A leucine on a helix of the target is the landmark of this site: it offers a hydrophobic surface between acidic side chains, and the starting binder gathers around it. The target is a 2Fe-2S iron-sulfur cluster-binding protein from Pseudomonas, possibly a single domain of it, and the binder is a 79-residue minibinder.

Target sequence: MPVIQVTELDGRIVSIEGQVGETLMEALRNGGCDDLQAICGGACSCGSCHVYIAQPGFEALGSRHEGEEMLLGDSDYFQSHSRLSCQVVLTAQLATLQVTIAPPEG

Starting binder: SLVMEFRRIADAMERLLNDPNSSLEDFMALHSQFIRKLLALTPEDVADPDVKREITNHFKRARRIHRLYMARAAREANQ

Co-folded model of the target and the binder:
Amino acid sequence: MPVIQVTELDGRIVSIEGQVGETLMEALRNGGCDDLQAICGGACSCGSCHVYIAQPGFEALGSRHEGEEMLLGDSDYFQSHSRLSCQVVLTAQLATLQVTIAPPEG
Amino acid sequence: SLVMEFRRIADAMERLLNDPNSSLEDFMALHSQFIRKLLALTPEDVADPDVKREITNHFKRARRIHRLYMARAAREANQ
């Protein structure tokens, strides 16, 4: 079972267990990391989905695909290790991910 | 075609922007449909650089429409 270490906007670190086959966004919601999602109304364009993933997990996930690049490229908070959490599917090979919630979009 | 599908959704979003009686709920549903479709793109879908450019242009258009609609919704909430 993948373990997700989440750094929230206030700096608190929490551990969440994910289920293989669900998205990282679903795991974060189910684990109670929903501060950002109350702002956006559910659309990934507002940053509720935007996270940073530390190495080695980021590299293990593979490259962002084109639609993700377009959306993240429009963000003021885009970093090289940015992902949209709705685009990350948890697999059995992902033992631990270190994830930081990105700031909300303006 | 895929380009025309993105264009169709952006056109629908613009129609709601221009309709003073349209609802935020209906607009957000169209915007979510656009974003979901964007996130579903595969490498094969955008292998042609002309197709990629046209989809990018529709994304930029949809972004502008979304900003305008949200500004309208904010004004109506303050009445």
């Amino acid at each position: 079972m993948p373990v997700i270490q989440v750094t929230e906007l206030d700096g608190r670190i929490v551990s969440i267990e994910g289920q293989v086959g669900e998205t990282l966004m679903e795991a974060l919601r189910n684990g109670g990391c929903d501060d950002l999602q109350a702002i956006c109304g559910g659309a990934c364009s507002c940053g509720s989905c935007h996270v940073y993933i530390a190495q080695p997990g980021f590299e293990a996930l593979g490259s962002r695909h084109e639609g993700e690049e377009m959306l993240l490229g429009d963000s003021d908070y885009f970093q090289s290790h940015s992902r949209l959490s709705c685009q990350v599917v948890l697999t059995a090979q992902l033992a631990t991910l270190q994830v930081t919630i990105a700031p909300p979009e303006g | 075609s895929l380009v025309m599908e993105f264009r169709r959704i952006a056109d629908a979003m613009e129609r709601l922007l221009n309709d003073p009686n349209s609802s935020l709920e209906d607009f957000m549903a169209l915007h979510s449909q656009f974003i979901r479709k964007l996130l579903a793109l595969t490498p094969e879908d955008v292998a042609d650089p002309d197709v990629k450019r046209e989809i990018t242009n529709h994304f930029k258009r949809a972004r502008r429409i979304h900003r305008l609609y949200m500004a309208r919704a904010a004004r109506e909430a303050n009445q």

All structures and binding effects here come from computation, not from measurement.

That leucine is the target's Leu71, met by Ile35, Leu38 and Leu39 from the binder's second helix and Phe59 from its fourth. Binder Leu38 and Ile55 cover the neighbouring target Met70, while Leu39 also reaches target His65 and Gln87. On either flank, binder Lys52 and Arg63 form salt bridges with target Glu66 and Asp74, respectively. Each round alters the running best, initially this design, and is judged against it.

When introduced into this binder, Leu39→Thr is predicted to impair binding to the target. Leucine lies against target Leu71 and Gln87, with a backbone hydrogen bond to His65; with threonine, no reliable arrangement of the complex emerges. A shorter, more polar side chain probably cannot fill the same space.

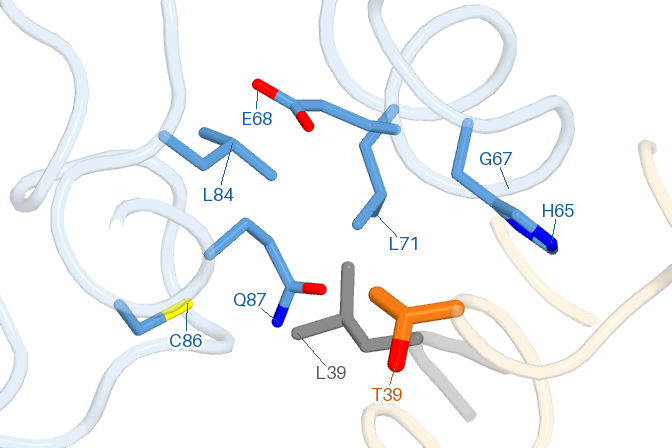
Leu39→Thr near target His65, Leu71 and Gln87, with the old side chain in gray, the new one in orange and target residues in blue. Here and below, any dashes link polar atoms that lie close in one sampled model; the discussion ignores those that don't recur across predictions.

In round two the binder is modified through Leu39→Lys and Lys52→Ser, and its predicted affinity falls sharply. The binder's placement becomes uncertain. One replacement brings a charge to the hydrophobic contact with target Leu71 and the other removes the charge paired with Glu66, so either could be responsible.

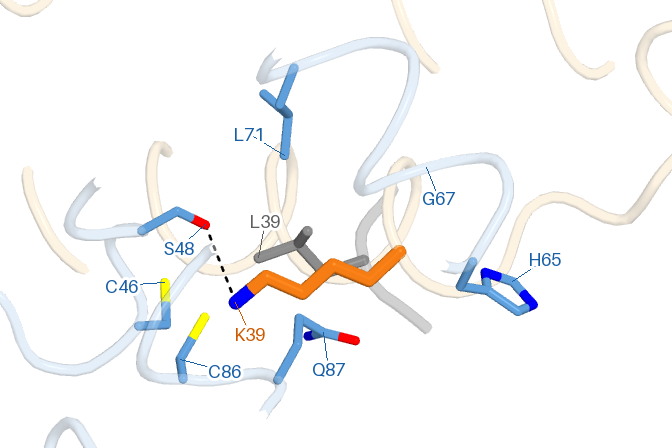
Leu39→Lys, shown with target His65, Leu71 and Gln87.

The modelled interface after Leu41→Tyr and Arg63→Asn is plausibly as stable as before. In the loop after the binder's second helix, Leu41 only grazes target His65, whereas tyrosine rests on it and makes a backbone hydrogen bond. Asn63 keeps a hydrogen bond to target Asp74 but gives up the salt bridge. A gain and a loss may be cancelling, and the starting design remains the running best.

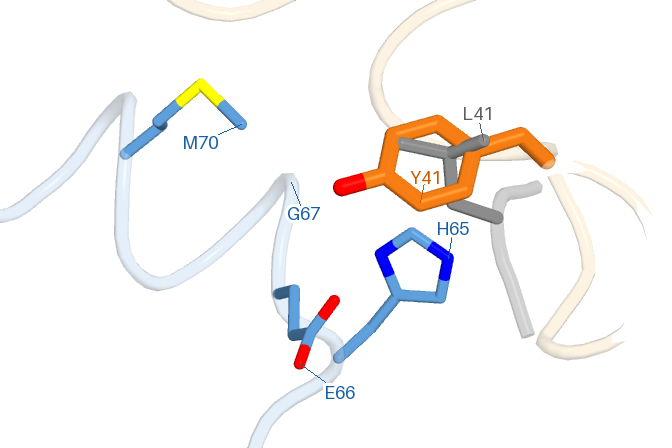
Leu41→Tyr beside target His65, Glu66 and Gly67.

Introduced together, Leu38→Ala and Leu39→Tyr are expected to impair binding. The two leucines cover target Met70 and Leu71, and without them the complex has no dependable geometry. Alanine may leave a gap and tyrosine may crowd its neighbours, but this round cannot separate the two.

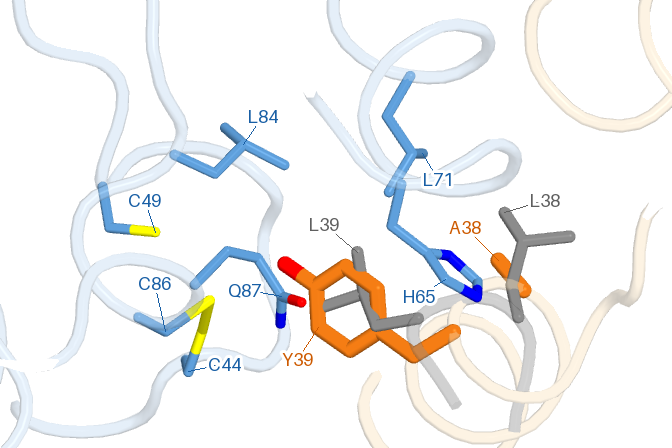
Leu38→Ala and Leu39→Tyr, with target His65, Leu71 and Gln87.

It is through Leu41→Phe that the binder is modified in round five, and its predicted affinity rises greatly. Where leucine hardly reaches target His65, phenylalanine lies across His65, Glu66 and Gly67 and makes a backbone hydrogen bond to His65, as Leu39 loses its own. A flat ring probably suits this stretch because glycine leaves the backbone open to close approach. Binder Leu38 now meets Gly67 too, and binder Arg67 gains a salt bridge with target Asp74. This design becomes the running best.

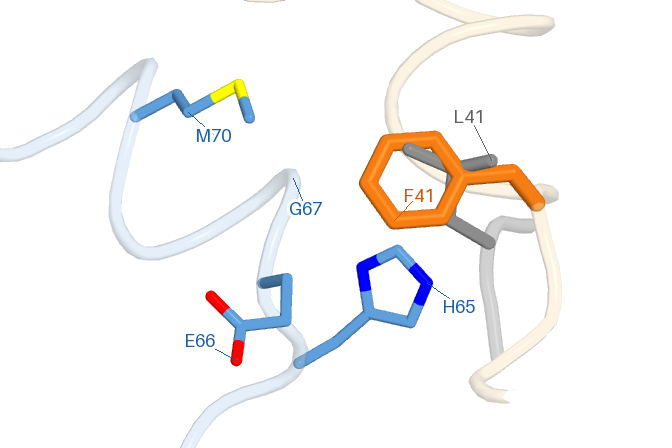
Leu41→Phe beside target His65, Glu66 and Gly67.

The modelled interface after Phe41→Tyr and Phe59→Leu is plausibly far less stable. Phe41 covers target His65 to Gly67, and Phe59 spans Met70, Leu71 and Asp74; the variant cannot be placed with confidence. Since tyrosine at 41 is accommodated in round three, suspicion leans toward the lost ring at 59, though neither replacement is isolated.

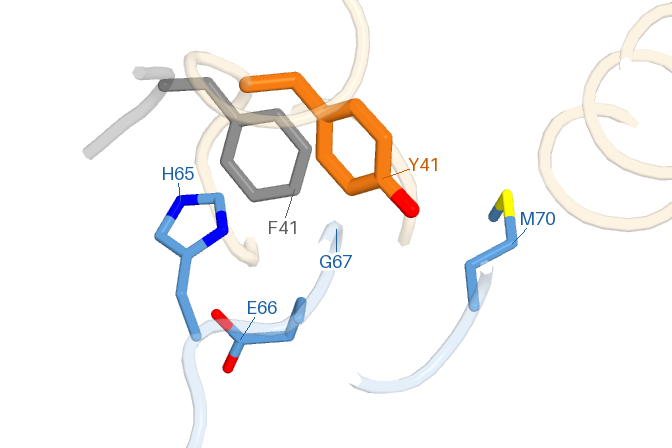
Phe41→Tyr, shown with target His65, Glu66 and Gly67.

When introduced into the running best, Leu39→Phe and Arg63→Leu are predicted to impair binding severely. In that design Leu39 sits among target Glu68, Leu84 and Gln87, while Arg63 pairs with Asp74 and hydrogen-bonds to the backbone of Ser45. No trustworthy complex results. The ring may be too bulky for its recess, and leucine can supply neither of arginine's polar interactions.

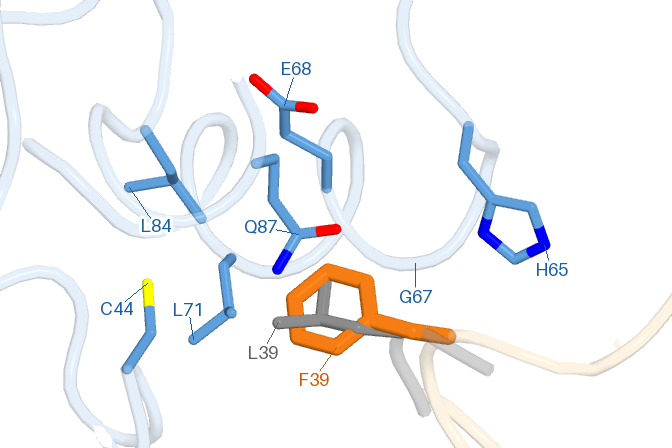
Leu39→Phe near target Glu68, Leu84 and Gln87.

With the binder modified through Ile55→Val and Phe59→Val, its computed affinity falls steeply. Val55 touches target Met70, where isoleucine has no steady contact in the running best, but Val59 only brushes Met70 and no longer covers Leu71 or Asp74. Binder Phe41 also leaves target His65, and binder Arg67 loses its salt bridge. Shrinking both side chains of the fourth helix may let the interface settle differently.

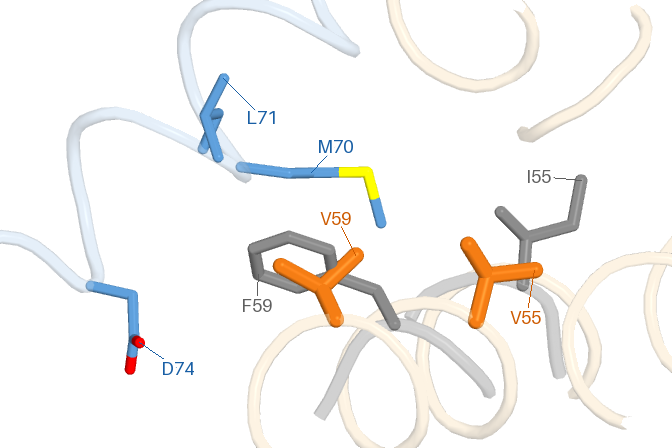
Ile55→Val and Phe59→Val facing target Met70, Leu71 and Asp74.

The predicted interface after Leu38→Gly and Arg63→Glu is plausibly much less stable. The binding geometry is left unresolved. Glycine removes the side chain resting on target Gly67 and tends to loosen helices, while glutamate puts a negative charge where arginine pairs with Asp74. Both could contribute.

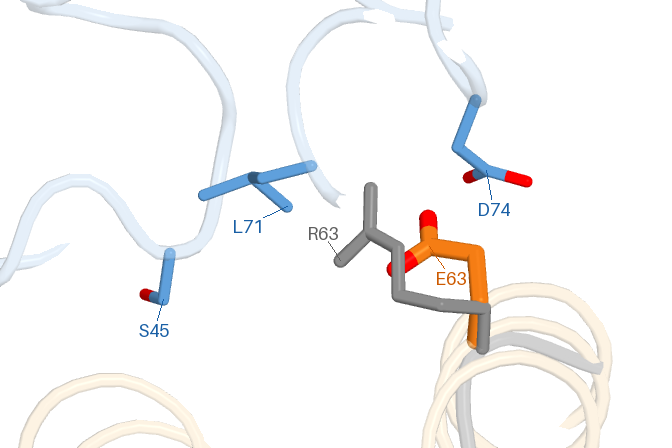
Arg63→Glu laid onto the running best's pose, near target Ser45, Leu71 and Asp74.

When introduced in round ten, His31→Gln has essentially no predicted effect on binding. Histidine, on the binder's second helix, leans on target Ser45; glutamine keeps that contact and adds a hydrogen bond to the serine's backbone. The new bond may merely replace one to water, and the running best keeps His31.

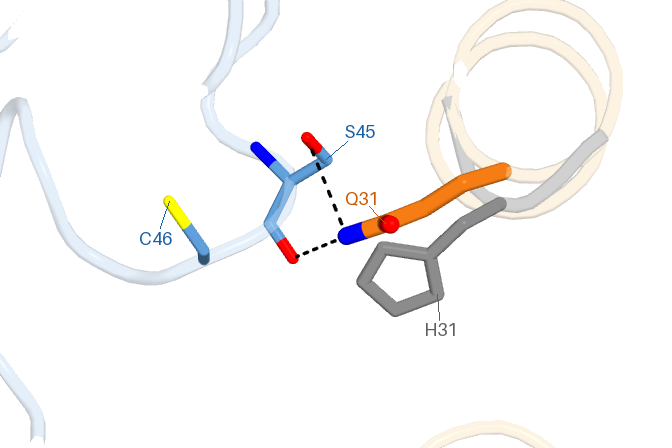
His31→Gln beside target Ser45 and Cys46.

It is through Ile55→Val alone that the binder is next modified, and its predicted affinity falls sharply. Valine skims target Met70, and isoleucine has no steady target contact to lose, so the contacts at this position do not explain the drop. However, binder Phe41 moves off target Glu66 and Gly67 toward Met70. Ile55 may support the packing that positions the ring, and the loss in round eight need not come from Phe59→Val.

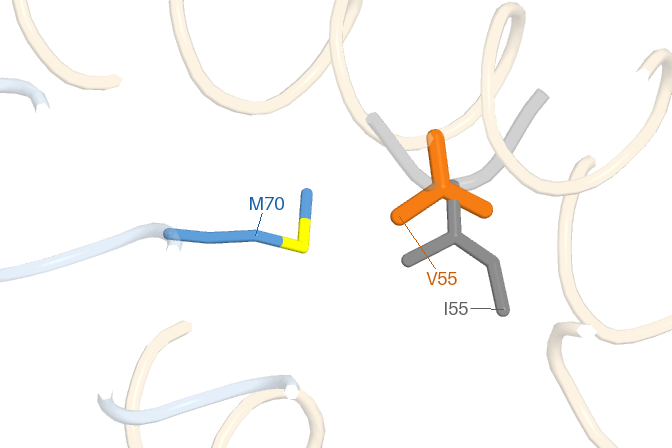
Ile55→Val, shown with target Met70.

The modelled interface after Leu38→Ser is plausibly far less stable. Leucine rests on target Gly67, close to Met70 and Leu71, and with serine the binder finds no well-defined position. A small polar group probably leaves this hydrophobic patch uncovered, in keeping with the variants containing alanine or glycine here.

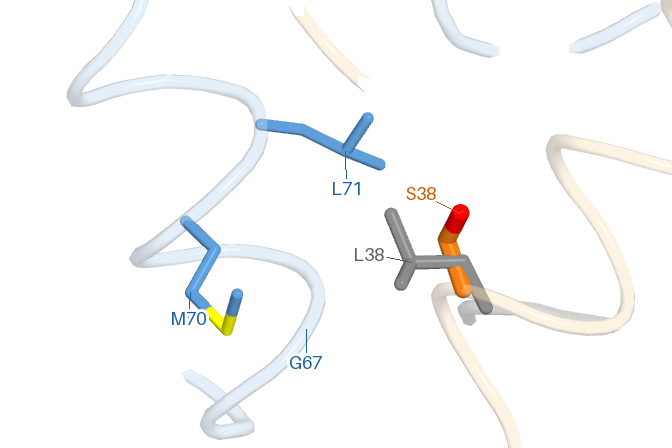
Leu38→Ser near target Gly67, Met70 and Leu71.

Introduced together, Ser32→Leu and Thr56→Lys are predicted to improve binding. Ser32, on the second helix, scarcely meets target Ala43 and Ser45, whereas leucine packs against Ser45 and Cys46. On the fourth helix, Lys56 lies along target Met70, which threonine only grazes. Binder His31 also gains contact with target Cys40, and binder Arg63 and His66 hydrogen-bond to the backbones of target Ile39 and Cys40, respectively. Longer side chains seem to close gaps, though the credit cannot be divided. Both replacements join Phe41 in the running best.

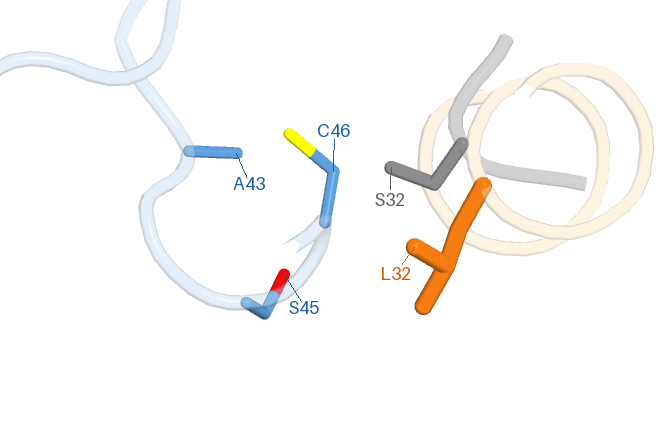
Ser32→Leu beside target Ala43, Ser45 and Cys46.

When the binder is modified through Leu39→Met, its expected affinity falls. Methionine keeps target Glu68 and Gln87, trades Leu84 for Gly67 and Leu71, and makes a backbone hydrogen bond to His65. Yet the binder shifts, pulling its His31 and Leu32 away from target Cys40, Ser45 and Cys46. The local gains apparently cost more elsewhere.

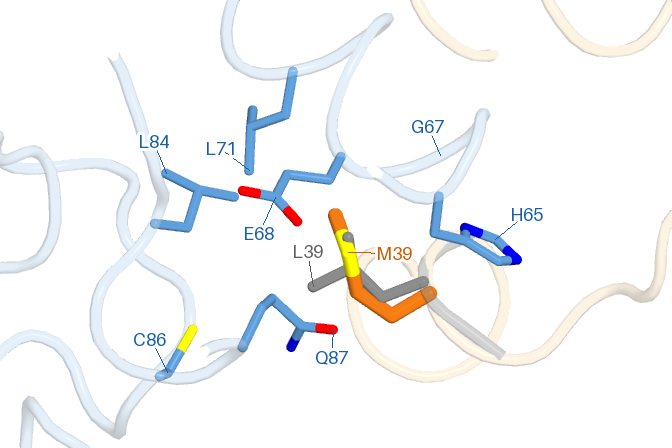
Leu39→Met among target His65, Glu68, Leu71 and Gln87.

The predicted interface after Leu39→Tyr is plausibly much less stable. Leucine's fit among target Glu68, Leu84 and Gln87 gives way to an uncertain complex. With tyrosine now tested alone, the likely reading is that this recess has too little room for a ring.

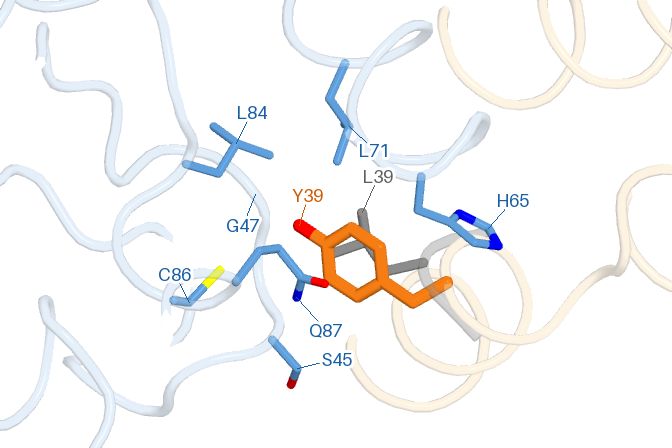
Leu39→Tyr near target His65, Leu84 and Gln87.

When introduced into this binder, Lys52→Arg and Ile55→Val are expected to impair binding heavily. Arginine preserves the salt bridge with target Glu66, and valine touches Met70 as isoleucine now does. The binder nevertheless shifts, and its His31 and Leu32 lose their hold on target Cys40, Ser45 and Cys46. Round eleven makes valine the likelier cause, without clearing arginine.

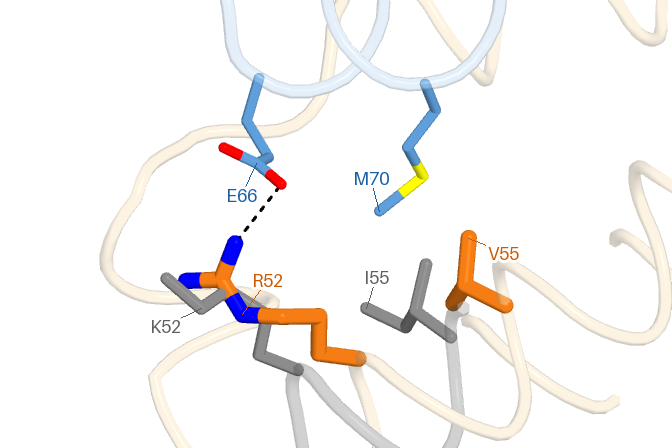
Lys52→Arg and Ile55→Val facing target Glu66 and Met70.

It is through Leu39→Gln and His66→Leu that the binder is modified in round seventeen, and its computed affinity falls steeply. No credible docking remains. Glutamine brings a polar amide to the recess by target Leu84, and leucine cannot reproduce a histidine side chain's hydrogen bonding at the backbone of target Cys40. Either might account for the loss.

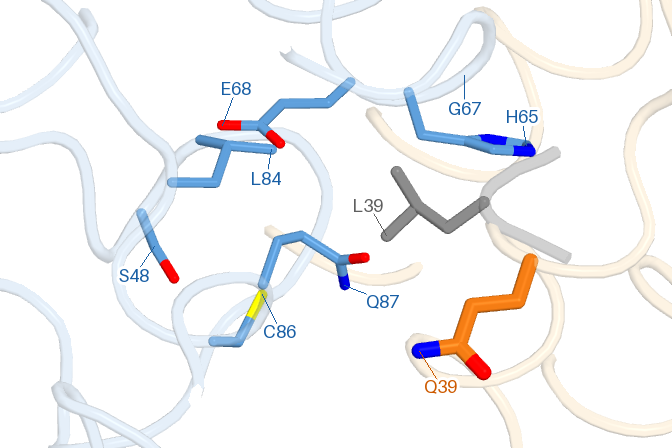
Leu39→Gln near target Glu68, Leu84 and Gln87.

The modelled interface after Leu38→Met is plausibly less stable. Methionine packs against target Met70 and Leu71 where leucine rests on Gly67, and binder Leu39 gains contact with Leu71. These contacts do not explain the decline; leucine's branched, less flexible shape may simply fit better.

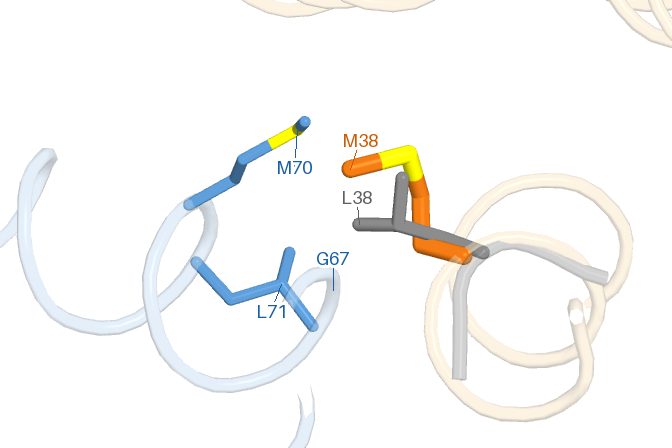
Leu38→Met beside target Gly67, Met70 and Leu71.

Introduced together into the binder, Phe41→His and Met70→Ser are predicted to impair binding severely. The complex is no longer well defined. Histidine is smaller and more polar than the ring covering target His65 to Gly67. The binder's own Met70 has no steady target contact, which points toward position 41, although an effect on the binder's fold cannot be excluded.

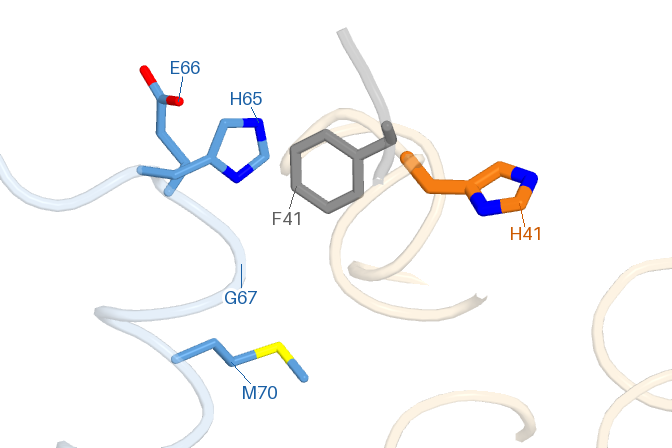
Phe41→His, shown with target His65, Glu66 and Gly67.

The best design overall comes from round thirteen and carries Ser32→Leu, Leu41→Phe and Thr56→Lys. Its interface is modelled with confidence, and it is predicted to bind far better than the starting design.

Final binder: SLVMEFRRIADAMERLLNDPNSSLEDFMALHLQFIRKLLAFTPEDVADPDVKREIKNHFKRARRIHRLYMARAAREANQ

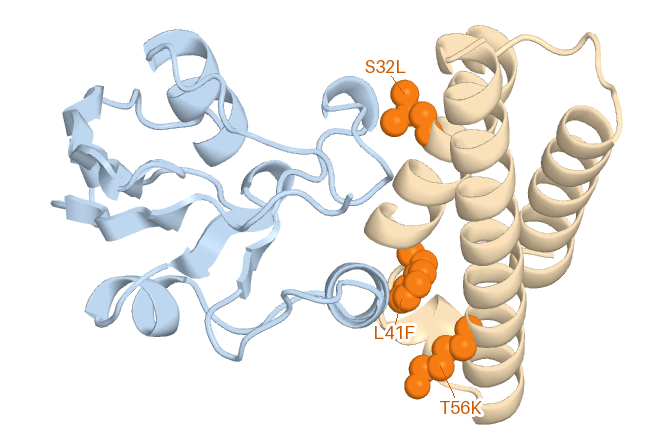
The whole final complex, with the target in pale blue, the binder in pale orange and the side chains that differ from the start as orange spheres.

For this target, the predictions favor a closely fitted hydrophobic centre. Phenylalanine at binder position 41, lying over target His65 to Gly67, gives the clearest gain. Beside it they favor leucine at 38, against Gly67, and at 39, among Glu68, Leu84 and Gln87. They also favor isoleucine at 55, where losing a single methyl group is costly. Ile35 and Phe59 cover target Leu71, though the first is never varied and the second never alone.

Around that centre, the predictions favor Leu32 and Lys56 as a pair, reaching target Ser45, Cys46 and Met70. Positive side chains at binder positions 52, 63 and 67 complement target Glu66 and Asp74, and binder His66 bonds to the backbone of target Cys40, but none of these is tested on its own. Position 31 accepts histidine or glutamine in the one comparison made.

The predictions argue against small or polar residues at 38, rings or polar residues at 39, methionine at either, and valine at 55. They also caution against replacements that add local contacts while moving the binder off the target's Cys40 to Cys46 segment.